Student: The target is Immunity protein 53 from Bacteroidota.

Target sequence: MKKITVKEPITGETLVLLGQPEDYNGSQGWRIITPEKDSFVMIEQDGTWQVVDDEIHPEIVEAIGKALRTYARYNSLS

Starting minibinder: MRERRRRREREEVRELLKEVEELEKELKEVKKKVKDEEKKYKIEKLIERLEEVIEILKSGGEEVVRRARFWFKFYMWWIREVLDRLLSQ

This is the structural model for those sequences.
Amino acid sequence: MKKITVKEPITGETLVLLGQPEDYNGSQGWRIITPEKDSFVMIEQDGTWQVVDDEIHPEIVEAIGKALRTYARYNSLS
Amino acid sequence: MRERRRRREREEVRELLKEVEELEKELKEVKKKVKDEEKKYKIEKLIERLEEVIEILKSGGEEVVRRARFWFKFYMWWIREVLDRLLSQ
Repeated sequence: MKKITVKEPITGETLVLLGQPEDYNGSQGWRIITPEKDSFVMIEQDGTWQVVDDEIHPEIVEAIGKALRTYARYNSLS
Repeated sequence: MRERRRRREREEVRELLKEVEELEKELKEVKKKVKDEEKKYKIEKLIERLEEVIEILKSGGEEVVRRARFWFKFYMWWIREVLDRLLSQ
């Protein structure tokens, strides 16, 4: 699992989420681990992040998606 | 089987609503005690988000909970983590 640093969009506070890269129907996705060991999958389509099979507040989805993109950028610069 | 699932989902809605309302009450109490105006403003915004969640739970009922129940639990955790970070400054 990977530690994903997310900037909370309302307060600017830094949160740490756990995520894992996961293939979803041929697309690169991310499984986000919730505190109760449940999870959900996020995918990026046409520059927009979405949650599979769920309705989630857009601001939060976008904040997590931005953090995932930042994580991928840093880990690809090695 | 269908009726038992619907009753269980209604119970989940009531329990989630209770949890969210308790968290909102906690935020309101913390806001009263915080002296920093910037922190007060940030807490007020978190309260506004919880009020949106409460409205969704009240108006959406079991159908919304069925599609997004873990999101509500995740969102409550998210709000609590933000609060903890604000208070630790």

All structures and binding outcomes here are computational predictions, and none has been measured.

What happens when the binder takes p.Phe70Tyr and p.Trp77Val?

Tutor: The design ranks far worse, so the starting binder remains the baseline. In its fourth helix, Phe70 lies against target Thr34, Asp38 and Phe40, while Trp77 covers target Leu17 and Pro35. Valine probably cannot fill the space of a tryptophan, but no reliable complex emerges to separate the two effects.

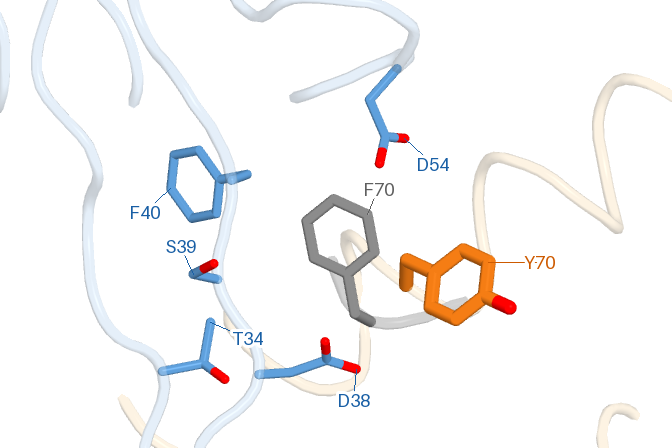
Binder p.Phe70Tyr overlaid on the earlier pose near target Thr34, Asp38 and Phe40, with the old side chain gray, the new one orange and target residues blue. The close-ups each come from a single predicted structure, whose polar contacts are dashed; only those that persist from model to model count as bonds in the text.

Student: What about p.Phe74Met with p.Val82Ser?

Tutor: That pair is expected to reduce affinity. Baseline Phe74 touches target Leu17, Thr34 and Phe40, and Val82 meets target Glu8, Thr11 and Leu15. A polar serine may suit Leu15 poorly, though the new binding position is uncertain.

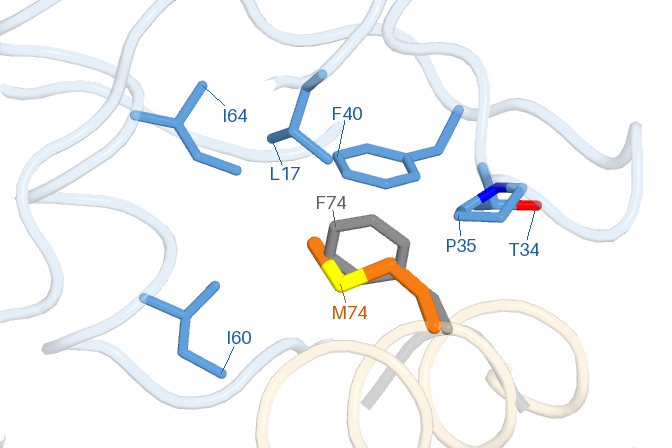
Binder p.Phe74Met near target Leu17, Thr34 and Phe40.

Student: And p.Lys42His, p.Arg49Ser and p.Glu81Ile?

Tutor: This ranks lower, with no dependable pose. In the binder's second helix, Lys42 and Arg49 form salt bridges to target Glu13 and Glu59, respectively, whereas Glu81 only grazes target Leu15. Giving up both positive charges may be costly against an acidic surface.

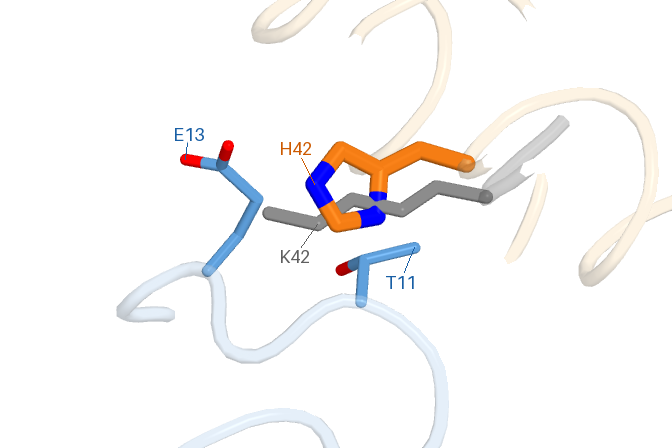
Binder p.Lys42His beside target Thr11 and Glu13.

Student: Suppose we combine p.Lys42Glu and p.Arg85Leu.

Tutor: Predicted affinity falls sharply. Baseline Lys42 and Arg85 both meet target Glu13, and they hydrogen-bond to the target backbone at Thr11 and Thr14, respectively. Neither new side chain can donate those bonds, and Glu42 could repel Glu13. That is inference, since the complex is not confidently placed.

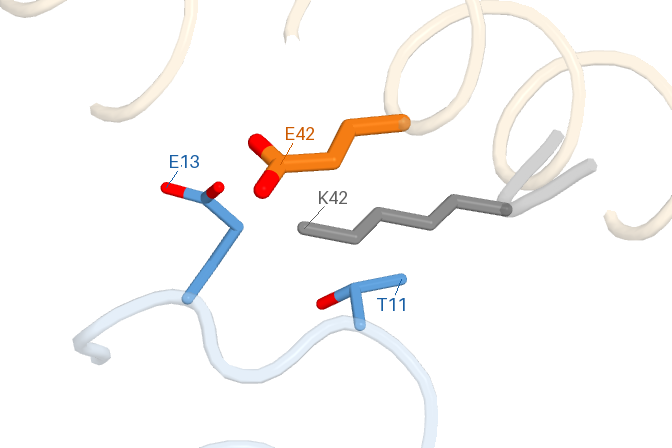
Binder p.Lys42Glu with target Thr11 and Glu13.

Student: How do p.Lys42Pro, p.Arg67Tyr and p.Phe74Tyr fare?

Tutor: They rank worse, and the pose is unclear. The binder gives up Lys42's charge and the loop residue Arg67, which pairs with target Glu55. Proline may also distort the second helix, while Tyr74 brings a hydroxyl to a largely nonpolar contact.

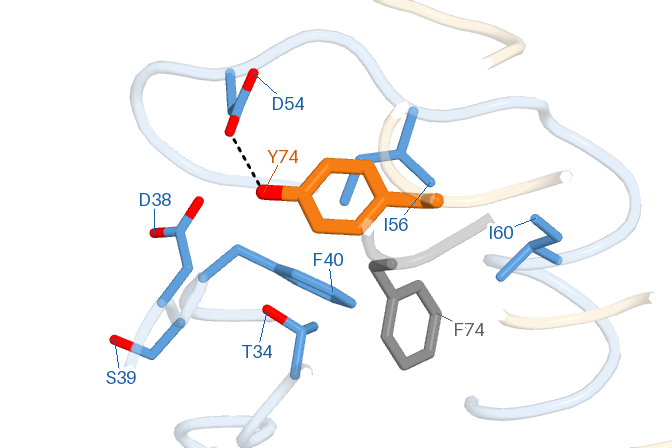
Binder p.Phe74Tyr near target Thr34, Phe40 and Ile56.

Student: What do p.Phe74Leu and p.Arg85Tyr do?

Tutor: They are expected to reduce affinity greatly. Leucine stays hydrophobic but changes the shape facing target Leu17 and Phe40, and tyrosine may not reproduce Arg85's bond to the target's Thr14 backbone. Without a trustworthy pose, I cannot divide the blame.

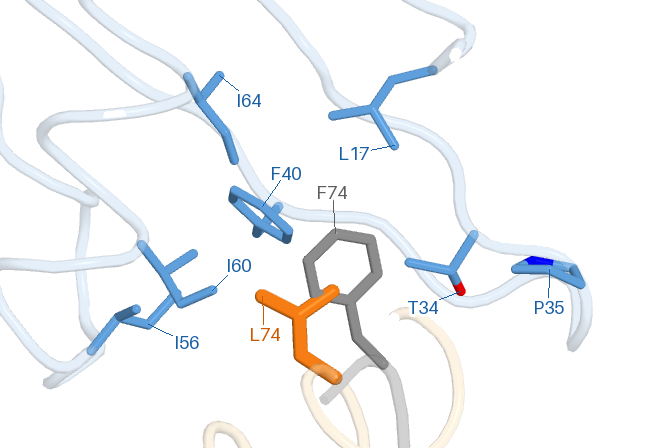
Binder p.Phe74Leu among target Leu17, Thr34 and Phe40.

Student: Next are p.Arg49His, p.Arg67Gln and p.Val82Ile.

Tutor: The ranking is about level, so the baseline stays. Binder His49 still touches target Ile10, but the salt bridges from positions 49 and 67 disappear. Ile82 keeps valine's contacts and adds target Glu13. Either the extra packing compensates, or those bridges contribute little.

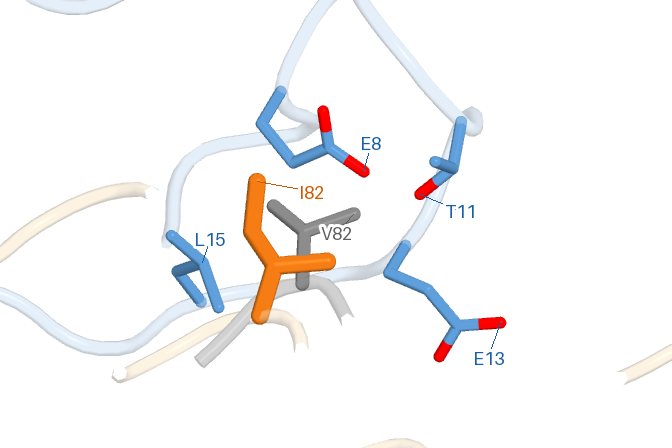
Binder p.Val82Ile with target Glu8, Thr11, Glu13 and Leu15.

Student: What about p.Ala68Lys and p.Phe70Lys?

Tutor: This design ranks higher and becomes the baseline. In the binder's loop, Ala68 hardly reaches the target, whereas Lys68 rests against target Asp54 and Ile56. Lys70 trades phenylalanine's packing on target Thr34 and Phe40 for a salt bridge to Asp38 and a hydrogen bond to the Ser39 backbone. Positive charge appears to suit this acidic patch, though either lysine could drive the gain.

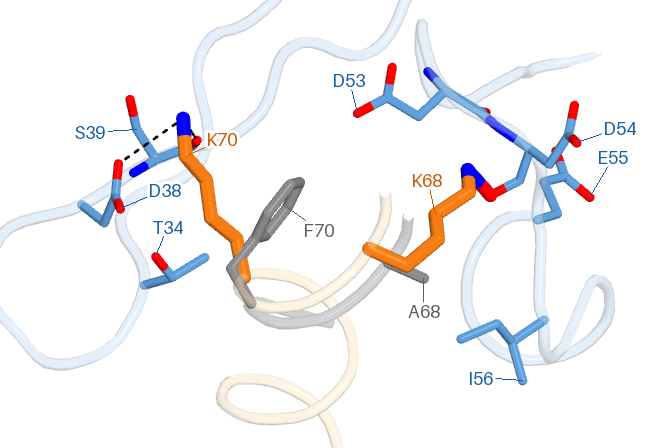
Binder p.Phe70Lys and p.Ala68Lys near target Asp38, Ser39, Asp54 and Ile56.

Student: From there, what of p.Phe74Ser and p.Glu81Leu?

Tutor: The pair is expected to enhance affinity greatly, and both are carried forward. Leu81 packs against target Leu15, a more natural partner for it than for glutamate. Ser74 abandons phenylalanine's broad packing and merely brushes target Ile56 and Ile60. Meanwhile, binder Lys68 gains a salt bridge to target Glu55, and Lys70 reaches target Asp54. A small residue at 74 may let the helix settle differently, but the contacts alone do not explain so large a gain.

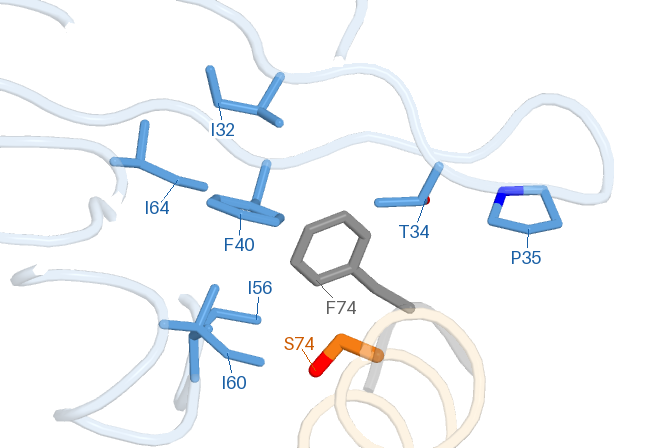
Binder p.Phe74Ser near target Thr34, Phe40, Ile56 and Ile60.

Student: How about p.Leu46Tyr and p.Arg49Lys?

Tutor: Predicted affinity is essentially unchanged, and neither is kept. Where Leu46 skims target Thr11, tyrosine packs on Glu8, Ile10 and Thr11 and hydrogen-bonds to Glu8. Lys49 preserves arginine's contacts. The gains may be offset elsewhere, as binder Lys42 loses its bridge to target Glu13 and binder Tyr75 leaves target Ile60.

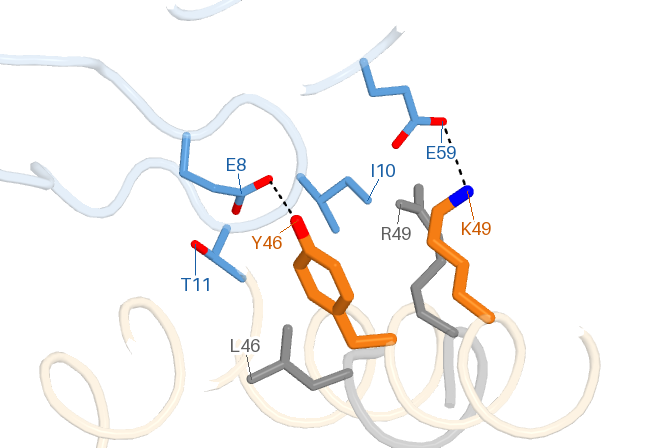
Binder p.Leu46Tyr and p.Arg49Lys with target Glu8, Ile10, Thr11 and Glu59.

Student: And p.Lys68Pro, p.Leu81Ala and p.Val82Ile?

Tutor: They rank better, making this the new baseline. Pro68 stays against target Glu55 without the salt bridge, Ala81 largely withdraws from target Leu15, and Ile82 retains target Glu8 and Leu15 but not Thr11 or Glu13. Those local losses do not explain the improvement. Proline may steady the loop, and elsewhere binder Leu46 now packs on target Ile10 and Thr11, while binder Trp78 hydrogen-bonds to target Glu59.

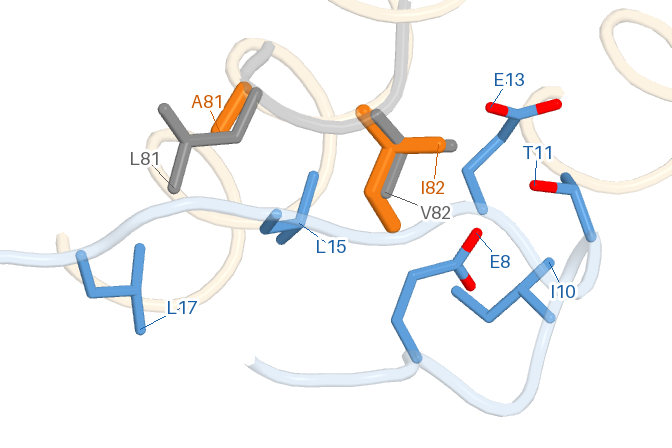
Binder p.Val82Ile and p.Leu81Ala near target Glu8 and Leu15.

Student: What follows from p.Lys45Glu and p.Lys70Gln?

Tutor: A large drop in expected affinity. Gln70 still touches target Asp54 but loses lysine's salt bridges to Asp38 and Asp54 and its bond to the Ser39 backbone. Binder position 45 has only a glancing contact either way. I suspect the loss at 70, although Glu45 also adds negative charge near an acidic target.

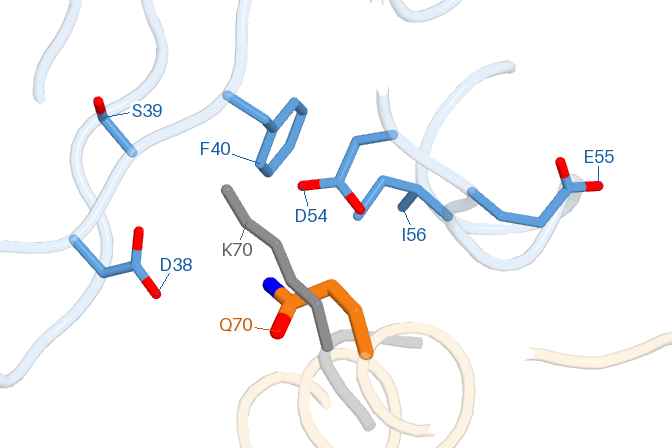
Binder p.Lys70Gln near target Asp38, Ser39 and Asp54.

Student: Consider p.Pro68Gly, p.Ile82Leu and p.Leu86Asn.

Tutor: That design ranks much lower. Gly68 loses contact with target Glu55 and may loosen the loop. Leu82 keeps isoleucine's partners, and Asn86 even adds a hydrogen bond to target Glu13. However, binder Trp78 and Arg85 lose their bonds to target Glu59 and Thr14, which suggests that the fourth helix sits less well.

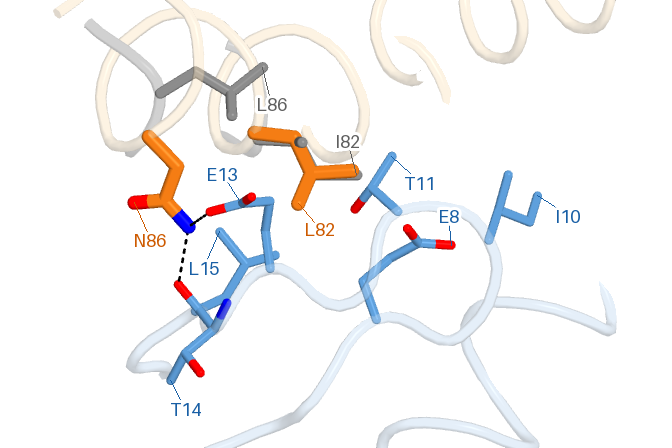
Binder p.Ile82Leu and p.Leu86Asn with target Glu8, Glu13 and Leu15.

Student: What about p.Arg66Asp and p.Trp78Glu?

Tutor: They rank far worse, with no convincing complex. Baseline Arg66 scarcely touches target Glu55, but Trp78 nestles among target Glu8, Leu15, Ile60 and Ala63 and bonds to Glu59. Glutamate would replace that large ring with a negative charge between acidic residues, making it the likelier cause.

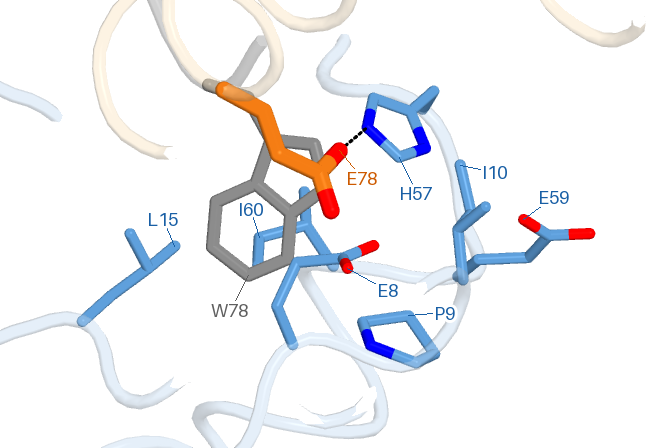
Binder p.Trp78Glu near target Glu8, Leu15, Glu59 and Ile60.

Student: And p.Lys45Leu, p.Arg49Lys and p.Leu86Ile?

Tutor: The design ranks about the same, and the baseline holds. Leu45 turns a faint contact into packing on target Ile10 and Thr11. Lys49 maintains the bridge to target Glu59, and Ile86 stays against target Glu13. These positions seem tolerant of such changes, with no net benefit from the added packing.

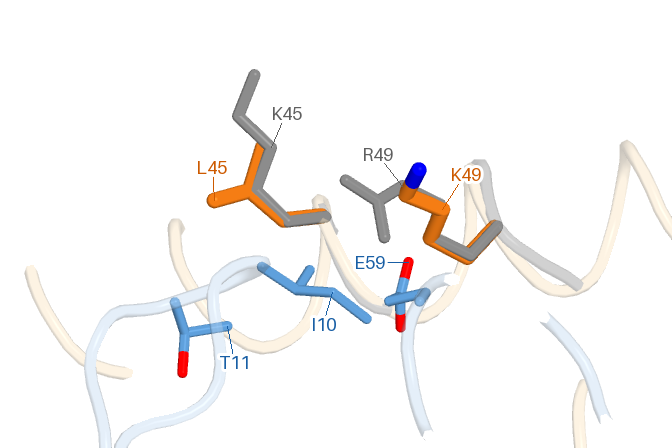
Binder p.Arg49Lys and p.Lys45Leu beside target Ile10, Thr11 and Glu59.

Student: How does p.Lys45Ala with p.Ser74Leu compare?

Tutor: It is expected to reduce affinity. Ala45, like lysine, only brushes target Ile10. Leu74 reaches target Thr34 and Phe40, yet filling that space brings no advantage here. This fits a preference for a small residue at 74, though the effect of Ala45 is not separated out.

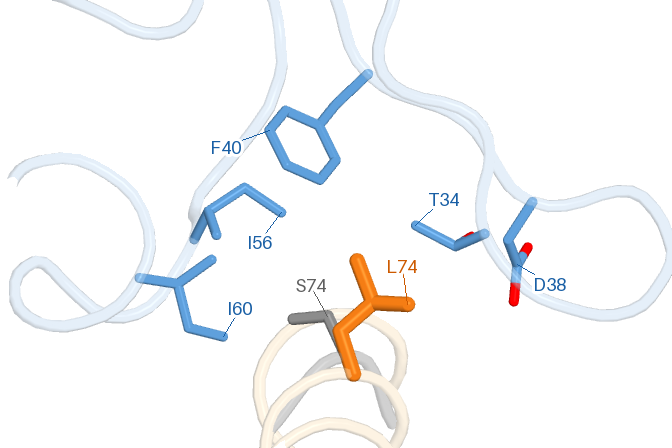
Binder p.Ser74Leu near target Thr34 and Phe40.

Student: What about p.Arg85Phe and p.Gln89Phe?

Tutor: They rank lower. Phe85 lies against target Glu13 and Leu15 but lacks arginine's bond to the Thr14 backbone. Phe89 loses glutamine's bond to target Glu13 and finds no stable partner. This strand of the target seems to favor hydrogen-bond donors over aromatic rings.

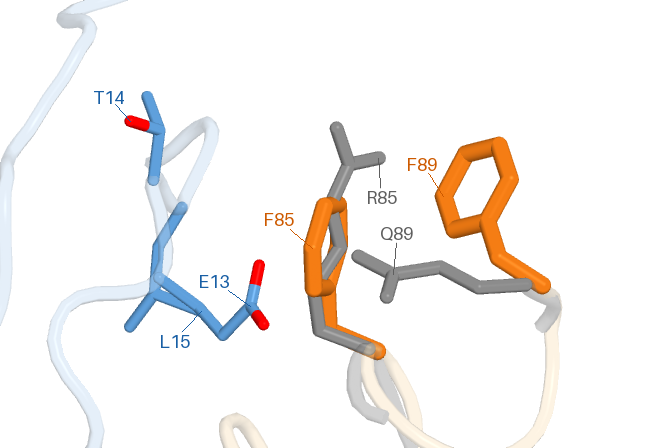
Binder p.Arg85Phe and p.Gln89Phe with target Glu13, Thr14 and Leu15.

Student: Which design is best overall?

Tutor: The one carrying p.Ala68Pro, p.Phe70Lys, p.Phe74Ser, p.Glu81Ala and p.Val82Ile relative to the start. It ranks far higher than the starting binder, and its interface is predicted with confidence.

Final sequence: MRERRRRREREEVRELLKEVEELEKELKEVKKKVKDEEKKYKIEKLIERLEEVIEILKSGGEEVVRRPRKWFKSYMWWIRAILDRLLSQ

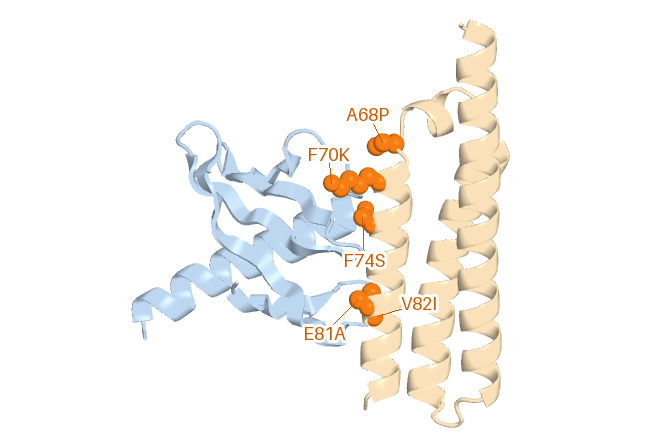
The whole final complex, with the target pale blue, the binder pale orange and side chains that differ from the start as orange spheres.

Student: So what does this target want from a binder?

Tutor: The predictions favor a hydrophobic face on the fourth helix, bordered by positive charges and hydrogen-bond donors. Binder Trp71 and Tyr75 cover the target's Ile56 to Ile60 stretch, Trp77 covers Leu17 and Pro35, and Trp78 and Ile82 meet Glu8 and Leu15. Around them, the binder benefits from Lys70 facing target Asp38 and Asp54, Lys42 and Gln89 facing Glu13, and Arg85 reaching the Thr14 backbone. Position 49 accepts arginine or lysine beside target Glu59. The best design also has proline in the loop at 68 and small residues at 74 and 81.

The predictions argue against replacing Trp77 or Trp78 with smaller residues, adding acidic side chains at the interface, putting glycine at 68, or stripping the charge from 42, 70 or 85. Extra bulk at 74 also looks unhelpful. Every design changes several residues at once, so each preference remains an inference.